# Fitting a helical minibinder to an ACT domain

How does a helix hold on to a surface where greasy and charged side chains lie next to each other? The target, an ACT domain-containing protein from Planctomycetota, poses this problem with strands that display leucine, isoleucine and tryptophan among arginine, glutamate and threonine. Covering nonpolar surface is generally favorable, but every polar group taken out of water needs a new partner.

Target sequence: MPIVKQLTILLENSPGSLSNVCSALASKDINILAMSVLDTIDSGLIRMVVDDHEHAVSILKEAGLNVIETDVLSLEMTHKPGTLAEITKQLSKARINIEYAYVSVPPGDGQSIGIFWVSNLKKASEMLEG

Starting minibinder, 73 residues: QKLTDRQFDRKIKFIEDNLKESSGAGYEKFRKIFQDLLARAKAARAAGDSSAFGDVYLEAIDAFDEFRRAKRQ

Predicted structure:
């Protein structure tokens, strides 16, 4: 259940590249649930989880963008101090490393979404479902 | 989508560095992966195929993440 598909998108390092990606998805009513932008001196990467993964992949590839897919852990999180500390402590106790993570901004007082790429996805998924 | 020579160089260097890092015992799977990625990246660059190059680079990013994970085990 908490294992979802992530998109990784290669960006040109130019103004408007991110906006173009977000606009393309919005034009097809695809919501970005969580996103992280990684910037290098010469290029950028977008990591994101969306509500309609297969359509997003199709739309972005048809637009000529380089896109790959990765399985990641997705957790709903109460938006309060200490929530991330509790999750990371649980993973650490199970000796599961977090290689990278990012979070969404919650709608109003709702829950945020944390996306985690971890050393043992199956173990993390089973532990957190229980 | 067009990459500059500097962008190509940096992306190829990323793959080369990981190939070098994978030379140790127990990492032969990753060494083969990075060797293949490097050859494909250079071929795509030589062919002027920026789309193919970008795909290879994204594969290298995923391979890097997997390699980093394996080194931590």
């Amino acid at each position: 259940m908490p294992i979802v598909k992530q998109l990784t998108i290669l960006l040109e390092n130019s103004p408007g590249s991110l906006s173009n990606v977000c606009s393309a998805l919005a034009s097809k009513d695809i919501n970005i649930l969580a996103m992280s932008v990684l910037d290098t001196i010469d290029s950028g990467l977008i990591r994101m989880v969306v509500d309609d993964h297969e359509h997003a992949v199709s739309i972005l590839k048809e637009a000529g963008l380089n896109v790959i897919e990765t399985d990641v852990l997705s957790l709903e999180m109460t938006h309060k101090p200490g929530t991330l500390a509790e999750i990371t402590k649980q993973l650490s106790k199970a000796r599961i490393n977090i290689e990278y993570a990012y979070v969404s901004v919650p709608p109003g007082d709702g829950q945020s979404i944390g996306i985690f790429w971890v050393s043992n996805l199956k173990k993390a998924s089973e532990m957190l479902e229980g | 989508q067009k990459l500059t020579d500097r962008q190509f160089d940096r992306k190829i260097k990323f793959i080369e560095d990981n190939l070098k890092e994978s030379s140790g015992a127990g990492y032969e799977k990753f060494r083969k992966i990075f060797q293949d990625l490097l050859a494909r990246a250079k071929a795509a660059r030589a062919a002027g195929d920026s789309s193919a190059f970008g795909d290879v680079y994204l594969e290298a990013i995923d391979a890097f993440d997997e390699f980093r994970r394996a080194k931590r085990q």

All structures and binding outcomes here come from computation, with none measured in an experiment.

The binder lays helix 3 across the target's strands, while helix 1 meets the target loop carrying D42 and S43. Each trial makes one change to the working design, the best binder sequence so far.

## The rim of the interface

Binder S51, on helix 3, hydrogen-bonds through its backbone to target N66. Does S51L gain or lose affinity? Neither: predicted affinity is conserved, and serine stays. Leucine keeps the backbone bond, which needs no particular side chain, and finds no further contact.

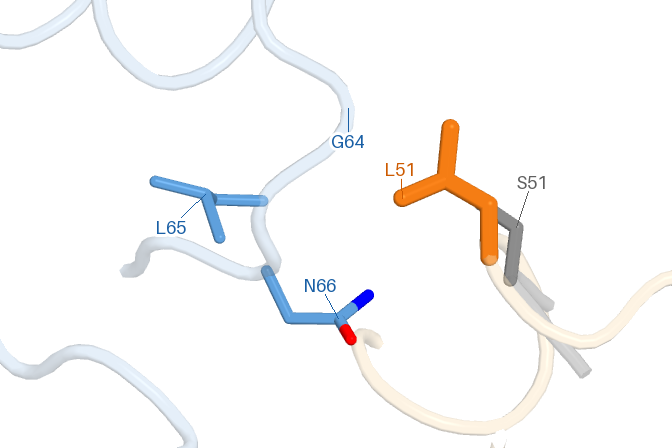
S51L beside target G64, L65 and N66, with the old side chain in gray, the new one in orange and target residues in blue. Dashes in these pictures mark polar contacts in a single prediction; the text goes by what most predictions agree on, which may be fewer bonds.

On helix 1, binder R10 rests against target D42 and forms a salt bridge with it. Would dropping R10K from the panel mean missing a better binder? No, it is predicted to bind about the same, so arginine remains. Lysine trades the D42 contacts for a touch on target I41, which may offset the loss.

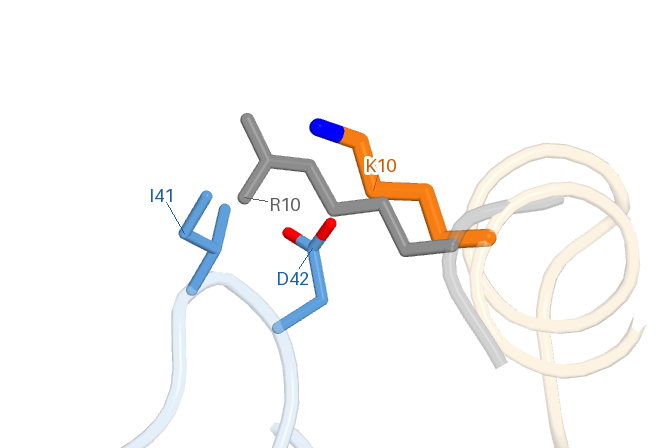
R10K with target I41 and D42.

Binder R68, on helix 3, forms a salt bridge with target E99. Should we prioritize R68N when choosing binders to make? There is no particular reason to, since computed binding is unchanged, and R68 stays. Asparagine has no lasting contact with the target, suggesting that this bridge contributes little net energy, as is common where water competes for the charges.

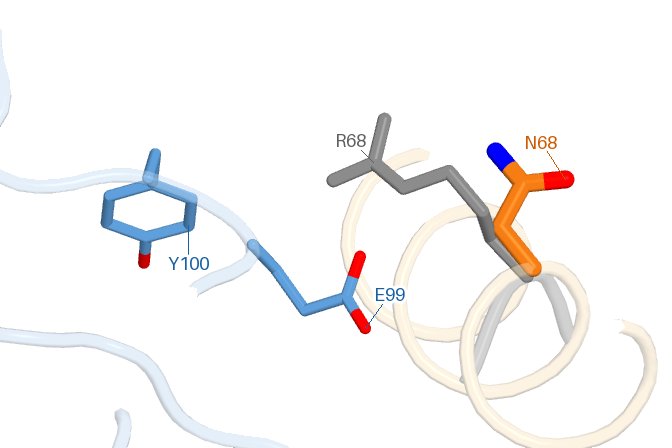
R68N near target E99 and Y100.

Return to binder S51 and its backbone bond to target N66. Is S51Y predicted to improve on the working design? Yes, it is an improvement, and Y51 is carried forward. Tyrosine keeps that bond, lies against target G64 and N66, and hydrogen-bonds to the backbone of target L65. Since leucine brought no gain, the benefit probably comes from tyrosine's broad ring and hydrogen-bonding ability.

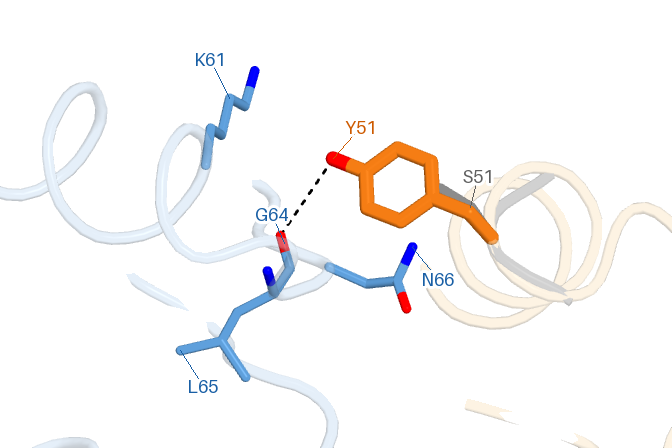
S51Y with target K61, G64, L65 and N66.

Binder R69, on helix 3, touches target E99, W117 and S119 and hydrogen-bonds to the backbone of target V118. Is the R69A variant a poorer binder? No, it is predicted to be a better one, and A69 joins the working design. Alanine loses the hydrogen bond but still meets E99 and W117. The contacts alone do not explain the gain; perhaps a small, helix-favoring residue costs less to hold in place than a flexible arginine.

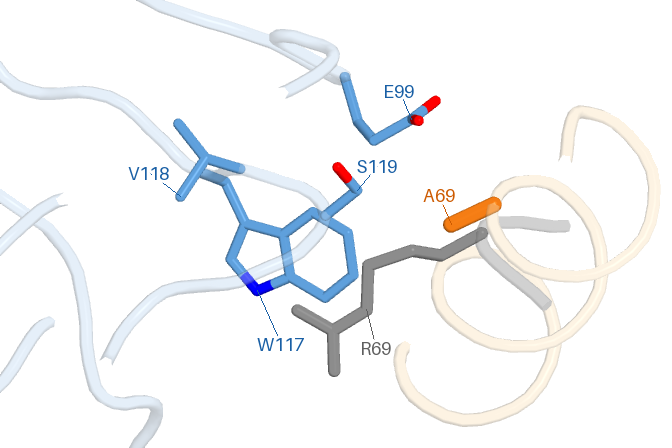
R69A among target E99, W117, V118 and S119.

In this new background, binder R10 still leans on target D42 and pairs with its charge. What is your call on R10K now: keep, cut or indifferent? Indifferent, because modelled binding is flat, and arginine stays. Lysine again shifts to target I41, and binder R6 also loses a salt bridge to D42. Charge pairing with D42 therefore seems dispensable.

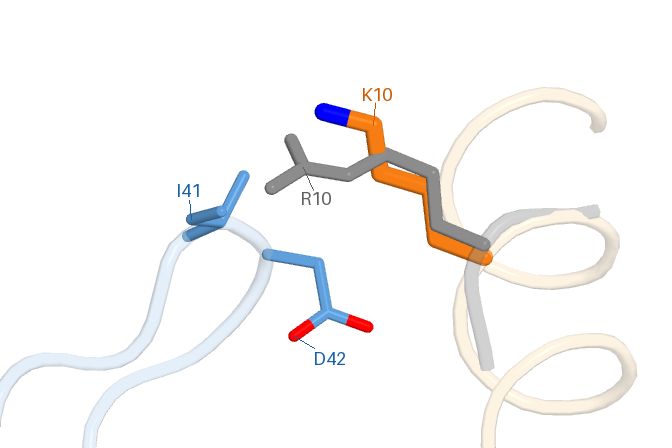
R10K beside target loop residues I41 and D42.

Binder R72, on helix 3, lies against target E99 in a salt bridge. Does R72Q raise or lower affinity? Predicted affinity holds level, and the change is set aside. Glutamine hydrogen-bonds to target N97 instead, while the bridge from binder R6 to target D42 disappears. One polar contact at the rim may be about as good as another.

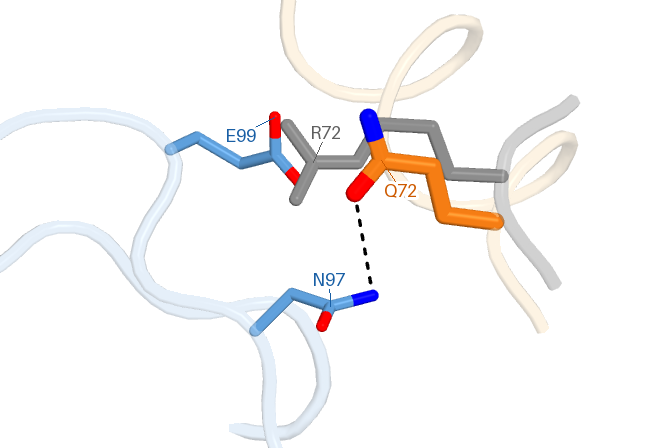
R72Q with target N97 and E99.

## The middle of helix 3

Binder D62 hydrogen-bonds to target T70. If we left D62L off the panel, would we miss a better binder? Yes, it is predicted to bind better, and the working design takes L62. Leucine gives up the hydrogen bond and settles against target I68 and T70. It likely suits their nonpolar surfaces better than a carboxylate, which is costly to pull out of water.

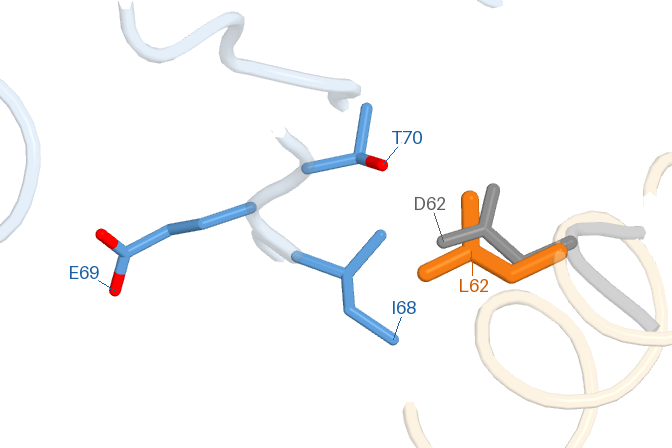
D62L with target I68, E69 and T70.

Binder Y57 rests on target L10. Does Y57Q deserve priority? No, predicted binding falls, so tyrosine stays. Glutamine only grazes L10. Binder Q1 and Q7 also lose their hydrogen bonds to the backbones of target L10 and D42, respectively, and binder R10 no longer nestles against D42. The ring may both cover the leucine and help seat the binder's N-terminal region.

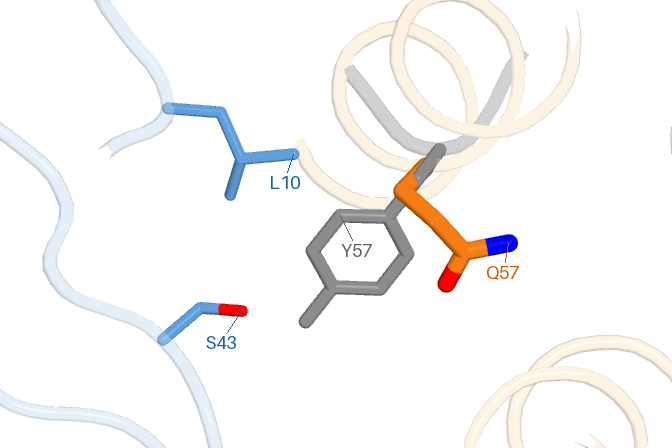
Y57Q near target L10 and S43.

Binder D65 forms a salt bridge with target R47 and touches target W117. Would you expect D65A to be an improvement? It is a predicted step backward, and D65 is retained. Alanine still reaches W117, but the bridge is gone, as is the bond from binder Q7 to the target's D42 backbone. The likely cost is leaving R47 at the interface without its countercharge.

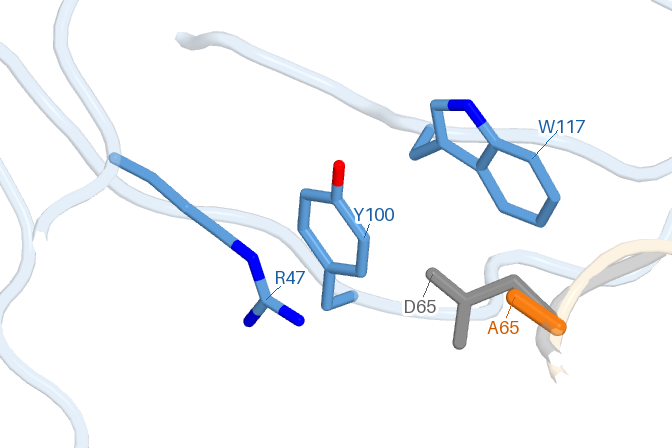
D65A with target R47, Y100 and W117.

## The periphery and the chain ends

Consider binder R72 again, still against target E99 and paired with its charge. Does R72V make a poorer binder? No, the prediction is an equivalent one, and R72 remains. Valine touches target N97, and binder Q73 gains a hydrogen bond to target S119. With arginine, glutamine and valine faring alike, this position appears permissive.

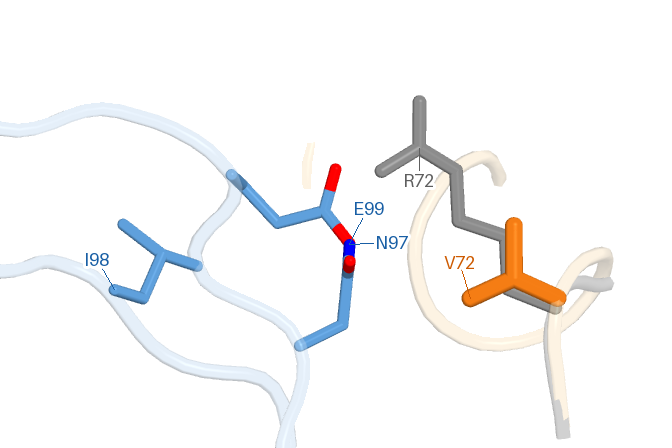
R72V beside target N97, I98 and E99.

Binder I12, on helix 1, makes no persistent contact with the target. Do we keep I12Q, cut it or shrug? We shrug, since computed binding is flat, and isoleucine stays. Glutamine does not engage the target either, which probably explains the result, although neighboring binder K11 now touches target L10.

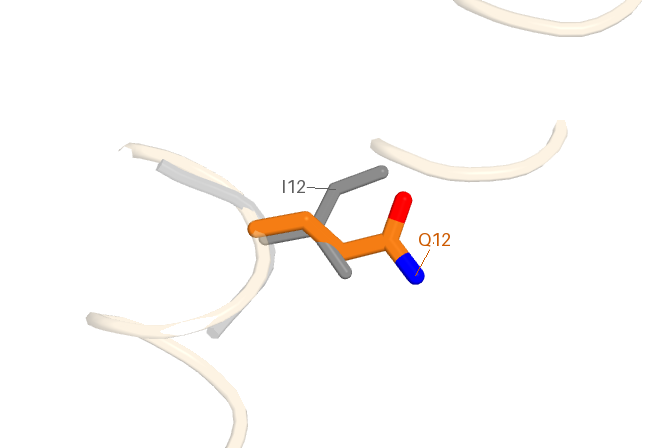
I12Q on the binder, with no target residue close enough to be drawn.

Binder Q1, in the N-terminal loop, touches target L10 and hydrogen-bonds to its backbone. Is affinity gained or lost with Q1Y? Neither, by the prediction, so glutamine remains. Tyrosine hydrogen-bonds to target N66 instead. Around target D42, binder K11 gains a backbone hydrogen bond, binder Q7 loses one, and binder R10 loses its close fit. These exchanges seem to cancel.

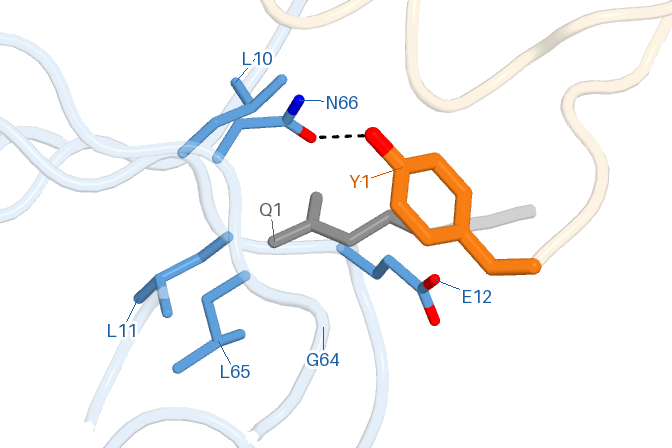
Q1Y with target L10, L11, E12, G64, L65 and N66.

## The tryptophan patch and the flanking loops

Binder E66, on helix 3, lies against target W117. Would omitting E66L cost us a better binder? No, predicted binding declines, and glutamate stays. Leucine still touches W117, but binder A69 loses contact with target W117 and S119, and binder E59 with target I68. The branched side chain may shift how the helix sits, however natural leucine looks beside tryptophan.

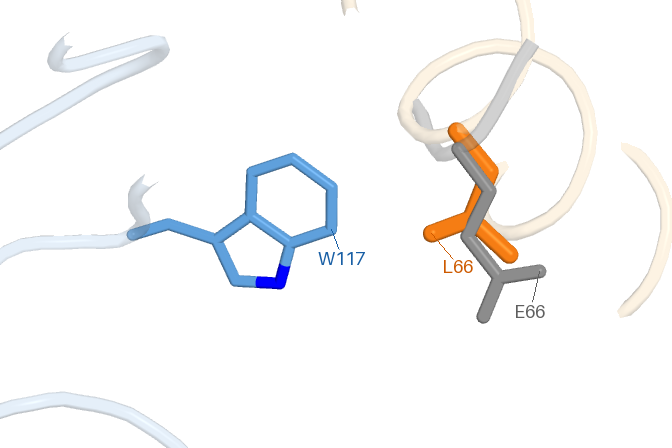
E66L next to target W117.

Binder Y51 covers target G64, L65 and N66, with hydrogen bonds to the L65 backbone and to N66. Should Y51D move up the list of binders to make? No, modelled binding falls, and Y51 stays. Aspartate preserves only the bond from its own backbone to N66, as serine and leucine did. This supports the inference that tyrosine's advantage lies in its added contacts with the loop.

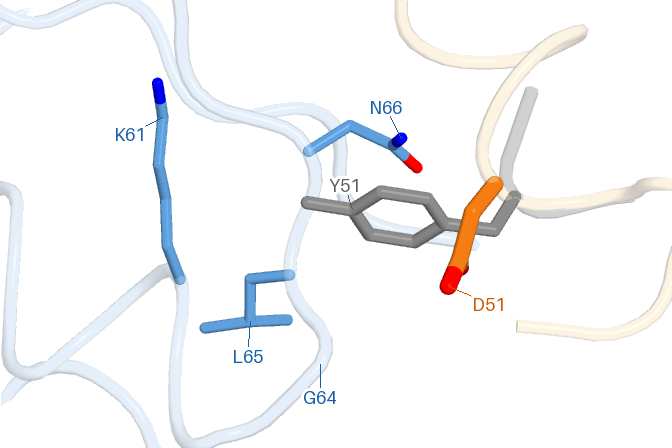
Y51D with target K61, G64, L65 and N66.

Binder K2, in the N-terminal loop, just brushes target E12. Is K2N predicted to be an improvement? No, it is roughly equal, and lysine remains. Asparagine holds no stable contact, while binder Q7 loses its bond to the target's D42 backbone and binder A69 parts from target S119. These contacts apparently carry little weight.

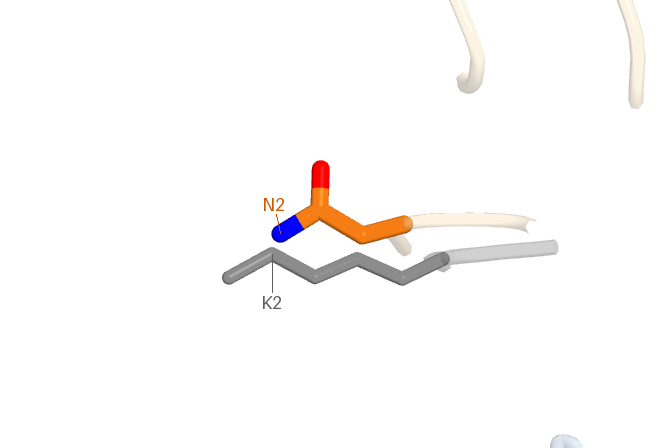
K2N on the binder, with no target residue near enough to be shown.

## The whole interface

The best design carries S51Y, D62L and R69A. It is predicted to bind far better than the start, and its interface is modelled with confidence.

Its sequence: QKLTDRQFDRKIKFIEDNLKESSGAGYEKFRKIFQDLLARAKAARAAGDSYAFGDVYLEAILAFDEFRAAKRQ

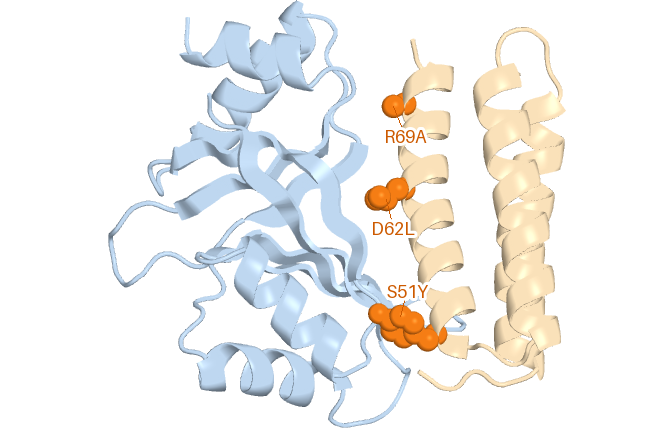
The whole final complex, with the target in pale blue, the binder in pale orange and the side chains that differ from the start as orange spheres.

So what does this target want from a binder? The predictions favor an interface carried by helix 3. They prefer tyrosine at binder position 51 against the target loop from G64 to N66, tyrosine over glutamine at 57 on target L10, and a nonpolar side chain at 62 against target I68 and T70. They also favor an acid at 65 facing target R47, glutamate over leucine at 66, and a small residue at 69 beside target W117. Binder L58 and I61 add nonpolar contacts in the model, but no trial tests them.

The predictions are indifferent to the changes tried at binder positions 1, 2, 10, 12, 68 and 72, even those that break a salt bridge. They argue against replacing the tyrosines at 51 and 57 with smaller polar residues, removing the partner of target R47, or assuming that a greasier side chain always suits a neighboring tryptophan.